Mutations of a minibinder directed at a Bacillota glyoxalase

The target was a glyoxalase from Bacillota, with the sequence: MIESIITFFQCLSLETVHRFYHDCLGLELLKDQGVCRIYKTLSGAVGFCTHLERTSSSNIICFVLKDRQTVDEYYEKVRDFGIEILTKPTEKEEFAIYQFFANDMEGNKVEFQCFL

The starting design was a 77-residue minibinder: QLATREELLEMLDVLDEAFSEAHRRGSPNVALYLRAEQRVVRAIRDPRRPISREDLERAREAVAAEDYDEIERFAAQ

Predicted starting complex, target first:
């Protein structure tokens, strides 16, 4: 049985990654592998490595949050931290979600959503 | 005269240090350093959004002098 998933992305700077994922979002640093760092959520992790090649701009890193209030709280926190906001929180009726988009400090598109 | 990838990466280190110092002392300018870093990353990632060497040097001097108006101009371009 598969017990977990870690998705790895290329990054330019492990310090910019740490600032967004740990300092802003509050994710726990699960593992520091030198050229890679791995950040943990409750049910998975994201990793960032300086030695990878950047191959695609269509990826979305989506963080699932408990409810609308939590989405709004993250929006204010991410915005107030100085992160580029792409869209404000809104309902996407077709998908039954409430969400917003931002760019992380590495140029990755990040979504914060809750299911309705 | 466009800034090279190496010069842009060095600027990220400069901005990272400035952010850490500002964060340590509770400065209201922490977010400005982050916006400047995001601008530098954009220059590395998107060849249509480069930064001239002259602008990068001006921004580096502005960081050293804590010239926040100039740092904001850099971050906004």
């Amino acid at each position: 049985m598969i017990e977990s998933i870690i998705t790895f992305f290329q990054c330019l700077s492990l310090e910019t990654v740490h600032r967004f994922y740990h300092d802003c979002l509050g994710l726990e640093l699960l593992k520091d592998q030198g050229v890679c760092r791995i950040y943990k959520t409750l049910s998975g992790a994201v990793g960032f490595c300086t030695h990878l090649e950047r191959t695609s701009s269509s990826n979305i890193i989506c963080f699932v949050l408990k409810d609308r209030q939590t989405v709004d709280e993250y929006y204010e926190k991410v915005r107030d931290f100085g992160i580029e906001i792409l869209t404000k929180p809104t309902e996407k009726e077709e998908f039954a979600i409430y969400q917003f988009f931002a760019n992380d400090m590495e140029g990755n598109k990040v979504e914060f959503q809750c299911f309705l | 005269q466009l800034a090279t990838r190496e010069e842009l990466l060095e600027m990220l280190d400069v901005l990272d240090e400035a952010f850490s110092e500002a964060h340590r002392r509770g400065s209201p300018n922490v977010a400005l350093y982050l916006r400047a870093e995001q601008r530098v990353v954009r220059a590395i990632r998107d060849p249509r959004r480069p930064i001239s060497r002259e602008d990068l040097e001006r921004a580096r001097e502005a960081v050293a002098a804590e010239d926040y108006d100039e740092i904001e101009r850099f971050a906004a371009q």

All structures and outcomes were computational predictions, and none was confirmed by experiment.

The first mutant carried E37→D in helix 2 of the binder, and its predicted binding showed a loss relative to the starting design, which remained the running best. Both glutamate and aspartate lay against target M105. Aspartate keeps the charge but is one methylene shorter, so reduced reach may have mattered, although the contacts themselves did not explain the loss.

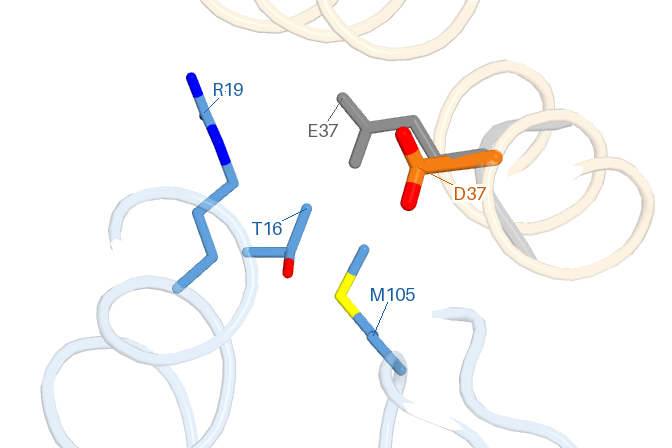
Binder mutation E37→D, with the old side chain in gray, the new one in orange, and target T16, R19 and M105 in blue. Here and below, any dashes link polar atoms that lie close in one sampled model; the description keeps to bonds found in a majority of the models.

For V41→W with R45→D, both in helix 2, the predicted binding outlook was strongly negative. Binder V41 had rested against target L12 and E106. Binder R45 had hydrogen-bonded to target Q10 and the E106 backbone, formed a salt bridge with E106, and lain along L12 and the like-charged R54. The mutant could not be placed reliably on the target. A bulky indole in a valine site and a carboxylate facing E106 were both plausible causes, and neither mutation was kept.

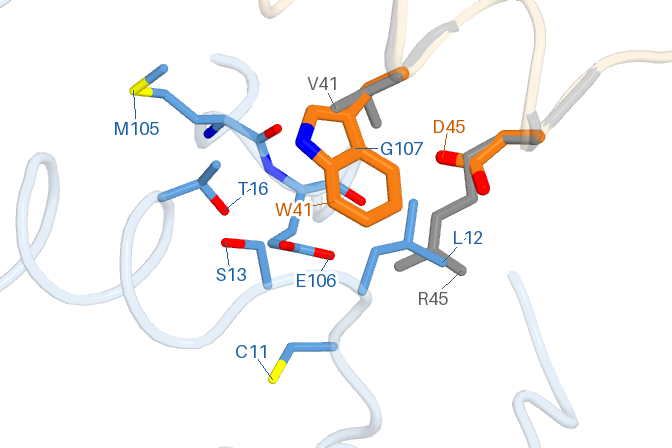
V41→W and R45→D laid onto the earlier design's pose, near target L12, M105 and E106.

The R42→M mutant, also in helix 2, was assessed next, and the change was predicted to be highly detrimental. Binder R42 had formed a salt bridge with target E84, which uncharged methionine cannot make. The mutant had no dependable binding mode, so it was unclear whether the missing charge or the methionine itself was responsible.

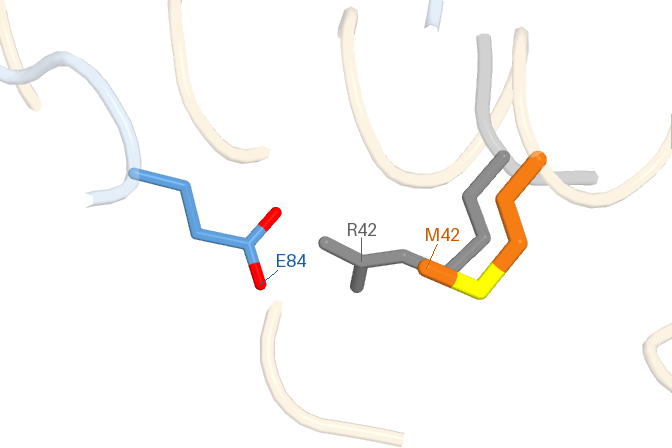
R42→M in the binder, shown with target E84.

The verdict on L9→W, in helix 1, was greatly reduced predicted binding. Binder L9 had only grazed target L12, and with tryptophan the position of the binder became uncertain. So marginal a contact was unlikely to be essential, which suggested that the site lacked room for the much larger ring.

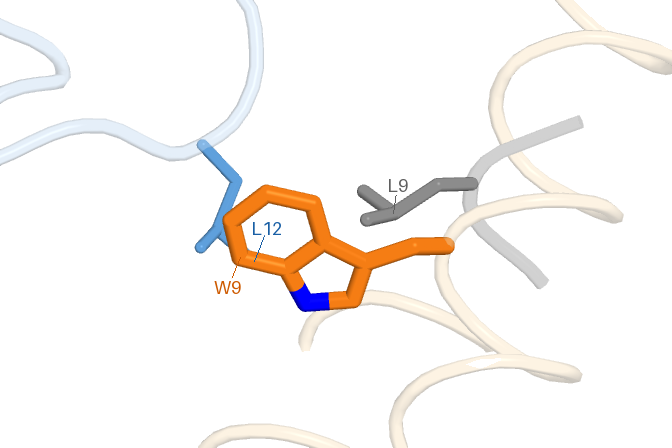
L9→W in the binder, beside target L12.

Binding was then modelled for F19→L in helix 1, and the result was approximate parity with the running best. Leucine lay against target R19, as phenylalanine had. Elsewhere, binder L12 came into contact with target L12, while binder D16 gained a hydrogen bond to target S13 and lost its salt bridge with target R19. These changes may have offset one another, and the mutation was not carried forward.

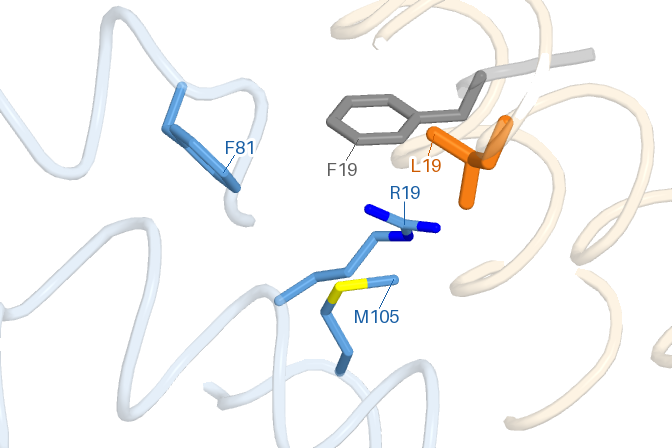
F19→L in the binder, with target R19, F81 and M105.

With F19→K at the same position, the computed outlook for binding was much poorer. The contact between the phenyl ring and target R19 gave way to a complex with no trustworthy arrangement. Because leucine had been tolerated, loss of aromaticity alone was an unlikely cause. Repulsion between the lysine and the target arginine was the more plausible one.

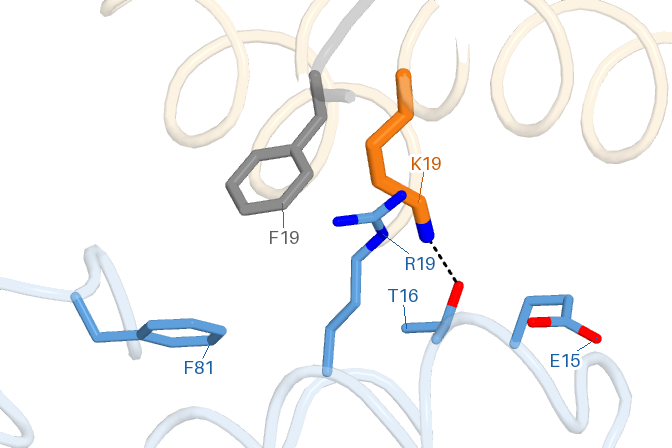
F19→K in the binder, with target E15, T16, R19 and F81.

Assessment of Q38→S in helix 2 returned a prediction of severe harm to binding. Binder Q38 had hydrogen-bonded to the backbone of target G82 and E84 while lying against I83 and M105. No reliable complex emerged with serine. Its hydroxyl can also form hydrogen bonds, but the side chain was probably too short to reach this target loop.

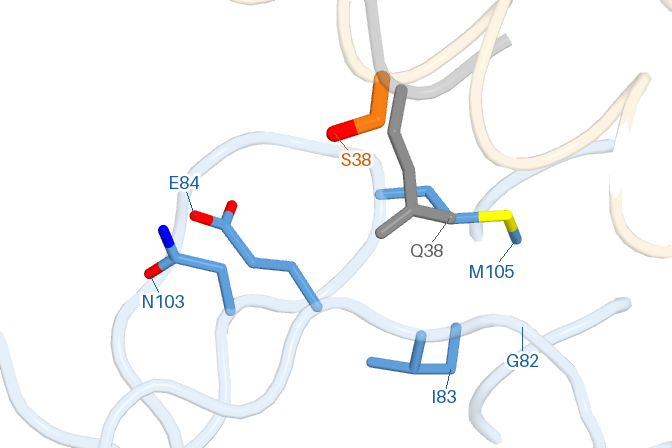
Q38→S in the binder, with target G82, I83, E84 and M105.

The verdict on A31→I with R42→S, both in helix 2, was essentially unchanged predicted binding, and the pair was not adopted. Binder A31 had brushed target F81 and G82, whereas isoleucine settled against G82. Serine at position 42 gave up the salt bridge with target E84 and made no persistent contact. Binder L9 also gained contact with target L12, and binder D16 a hydrogen bond to target S13. The E84 salt bridge was thus dispensable in this mutant, perhaps because the new contacts compensated, and its loss may not have been the whole explanation for R42→M.

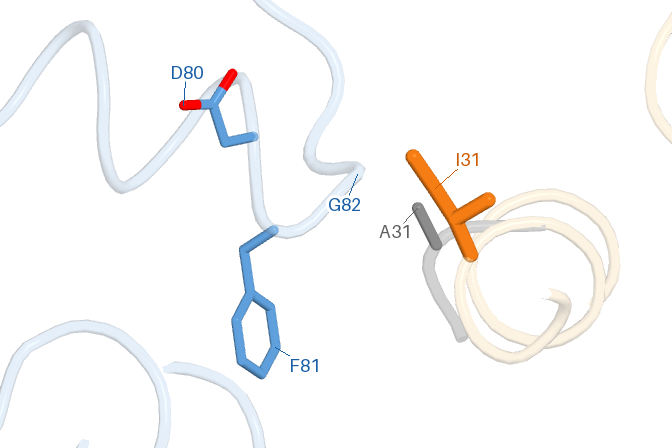
A31→I in the binder, with target D80, F81 and G82.

When R45→H in helix 2 was examined, the result was a large predicted loss relative to the running best. Arginine had engaged target Q10, L12, R54 and E106, and the histidine mutant could not be positioned with confidence. Histidine is shorter and mostly neutral, so it probably could not reproduce that network. The result also suggested that removing R45 could have sufficed for the loss seen with V41→W and R45→D.

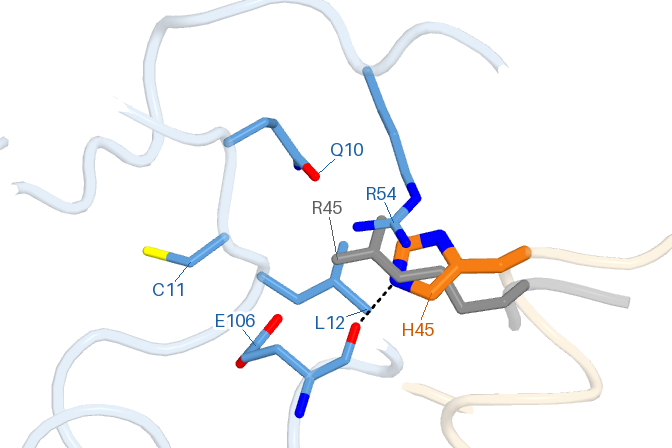
R45→H in the binder, with target Q10, L12, R54 and E106.

For F19→Y in helix 1, the predicted binding outlook was strongly positive, and this mutant became the running best. Tyrosine lay against target R19 just as phenylalanine had, so the contacts at this position did not account for the size of the gain. A ring with a polar hydroxyl may have suited the charged surroundings better than phenylalanine or leucine, without bringing the positive charge of lysine.

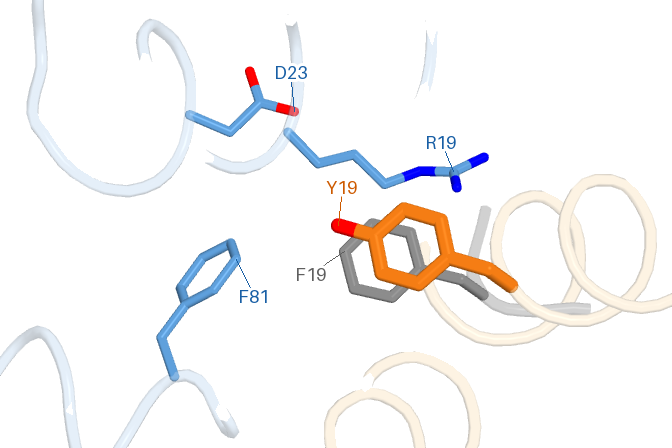
F19→Y in the binder, with target R19, D23 and F81.

The helix 2 pair E37→Q and Q38→M was evaluated on this new background and predicted to be highly detrimental. In the running best, binder E37 formed a salt bridge with target R19 and touched M105, whereas glutamine only skimmed T16 and R19. Methionine at position 38 stayed against target M105 but lost the hydrogen bonds to the G82 and E84 backbone. Binder S20 gained a hydrogen bond to target R19, but binder D16 no longer packed against that residue, and binder R42 lost its salt bridge with target E84. The loss of polar anchoring was a likely cause, though it could not be assigned to either mutation.

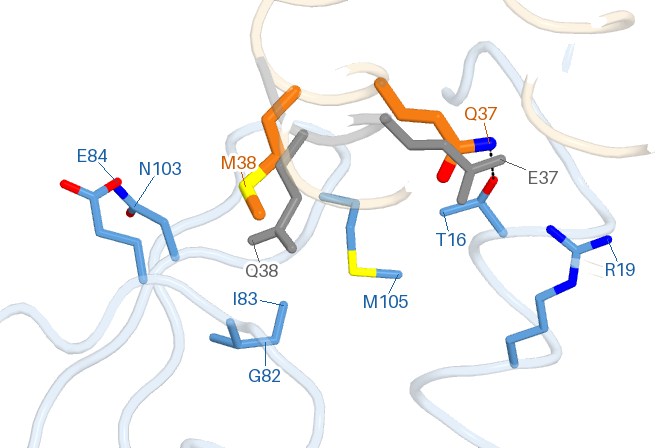
E37→Q and Q38→M in the binder, with target T16, R19, G82, E84 and M105.

The verdict on E37→D with R45→M was sharply reduced predicted binding. The original residues had formed salt bridges with target R19 and E106, respectively, and the mutant had no well-defined placement. Methionine offers a long nonpolar chain but lacks the charge and hydrogen-bond donors of arginine. Since E37→D alone and R45→H alone had each been unfavorable, both positions may have contributed.

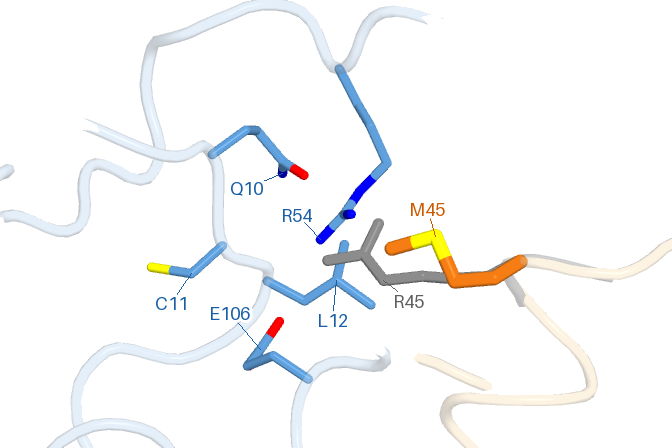
R45→M in the binder, with target Q10, L12, R54 and E106.

Binding was next computed for L34→T in helix 2, and the result was a gain over the running best. Leucine had contacted target F81 and M105, and threonine kept both while adding G82. Binder L9 came to rest against target L12, while binder D16 lost its backbone hydrogen bond and packing with target R19. The smaller side chain may have let the helix sit more snugly against the target loop at G82. T34 was carried forward with Y19.

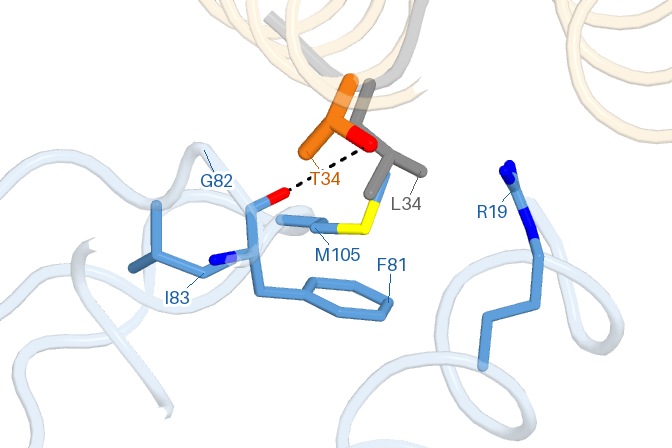
L34→T in the binder, with target F81, G82, I83 and M105.

The predicted outlook for Q38→I was negative. Isoleucine preserved the contacts with target I83 and M105, but its side chain could not hydrogen-bond to the backbone of G82 and E84. Binder L9 also lost its contact with target L12. Together with the serine and methionine mutants, this suggested that position 38 needed both the length and the amide of glutamine, which was retained.

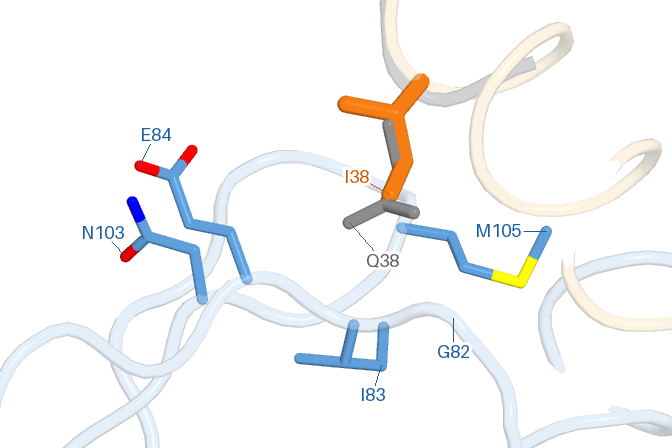
Q38→I in the binder, with target G82, I83, E84 and M105.

The A31→P mutation in helix 2 was judged inconsequential for predicted binding and was not kept. Like alanine, proline made only glancing contact with target D80, F81 and G82. Proline often disrupts helices, but it appeared to be tolerated at this peripheral position.

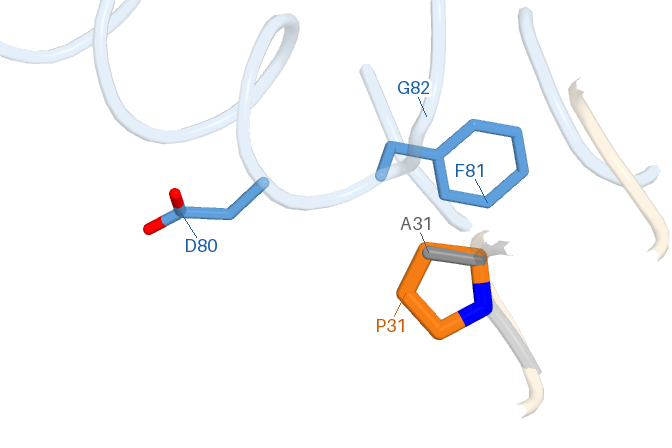
A31→P in the binder, with target D80, F81 and G82.

For E10→A with L12→I, both in helix 1, the verdict was little change in predicted binding. Binder position 10 had no lasting contact with the target as either residue. Binder L12 had lain against target L12, whereas isoleucine only brushed target L12, S13 and T16, and binder E37 gained contact with target T16. These small shifts may have balanced out, and the running best stayed as it was.

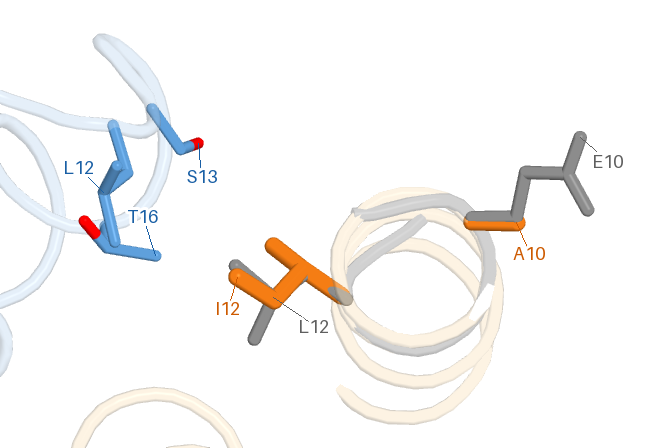
E10→A and L12→I in the binder, with target L12, S13 and T16.

The mutant combining Y19→W in helix 1 with E37→T in helix 2 showed a predicted gain over the running best and replaced it. Tyrosine had contacted target R19, and the larger indole extended this to D23 and F81. Threonine at position 37 kept the contact with target M105 but gave up the salt bridge with R19. Binder D16 now lay against target E15, bringing like charges close. Broader packing by tryptophan may have outweighed these electrostatic costs, but neither mutation was tested alone, so the gain belonged to the pair.

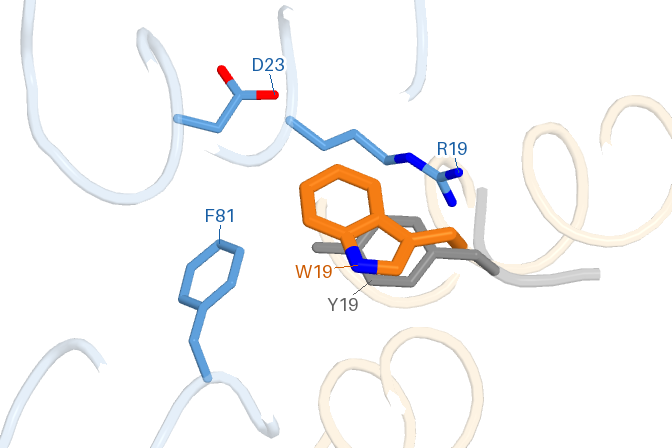
Y19→W in the binder, with target R19, D23 and F81.

For V41→S in helix 2, the modelled binding outlook was unfavorable, and valine was retained. Serine exchanged the packing against target L12 and E106 for a hydrogen bond to the backbone of target M105. Binder V30 and R45 gained packing against target F81 and E106, respectively, while binder L9 lost contact with target L12. The new interactions apparently did not make up for the reduced nonpolar cover of that target leucine.

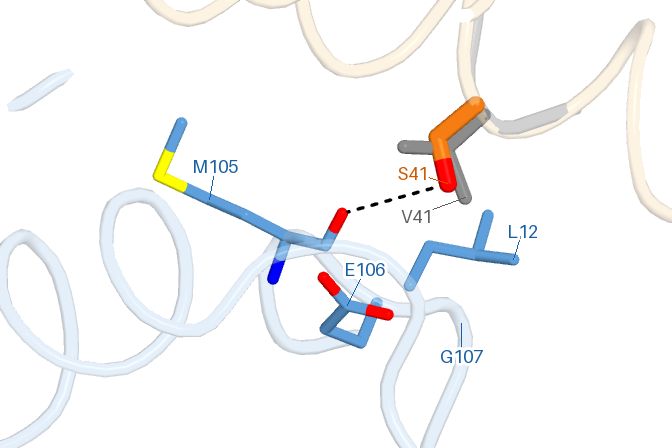
V41→S in the binder, with target L12, M105, E106 and G107.

The best design overall carried F19→W, L34→T and E37→T relative to the start. It was predicted to bind far better than the starting design, and its interface was modelled with confidence. Its sequence was: QLATREELLEMLDVLDEAWSEAHRRGSPNVALYTRATQRVVRAIRDPRRPISREDLERAREAVAAEDYDEIERFAAQ

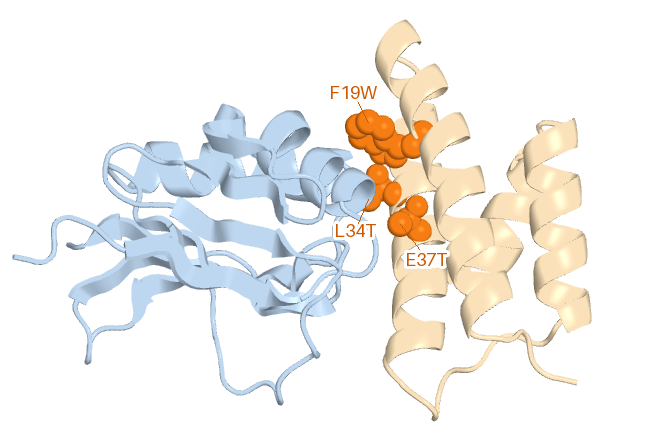
The whole final complex, with the target in pale blue, the binder in pale orange, and the side chains that differ from the start as orange spheres.

Taken together, the predictions favored an interface carried mainly by binder helix 2, with long polar side chains as anchors. Position 38 called for glutamine, which reached the backbone of target G82 and E84, and position 45 for arginine, which engaged target Q10 and E106. Aliphatic residues at binder positions 9, 41 and 44 covered target L12, although I44 was never varied. Binder R42 paired with target E84 and was the safer choice, even though serine was tolerated alongside A31→I.

The predictions also favored a compact threonine at binder position 34, which in the final design hydrogen-bonded to the backbone of target F81 and contacted F81, G82, I83 and M105. At binder position 19 they favored a large aromatic residue bearing a polar group against target R19, either tyrosine or, together with T37, tryptophan. Binder positions 10, 12 and 31 were indifferent to the mutations tried. The changes to avoid, on the same computed evidence, were lysine at 19, tryptophan at 9, aspartate at 37, serine at 41, methionine at 42, and the replacement of Q38 or R45 by side chains lacking their reach or polar groups.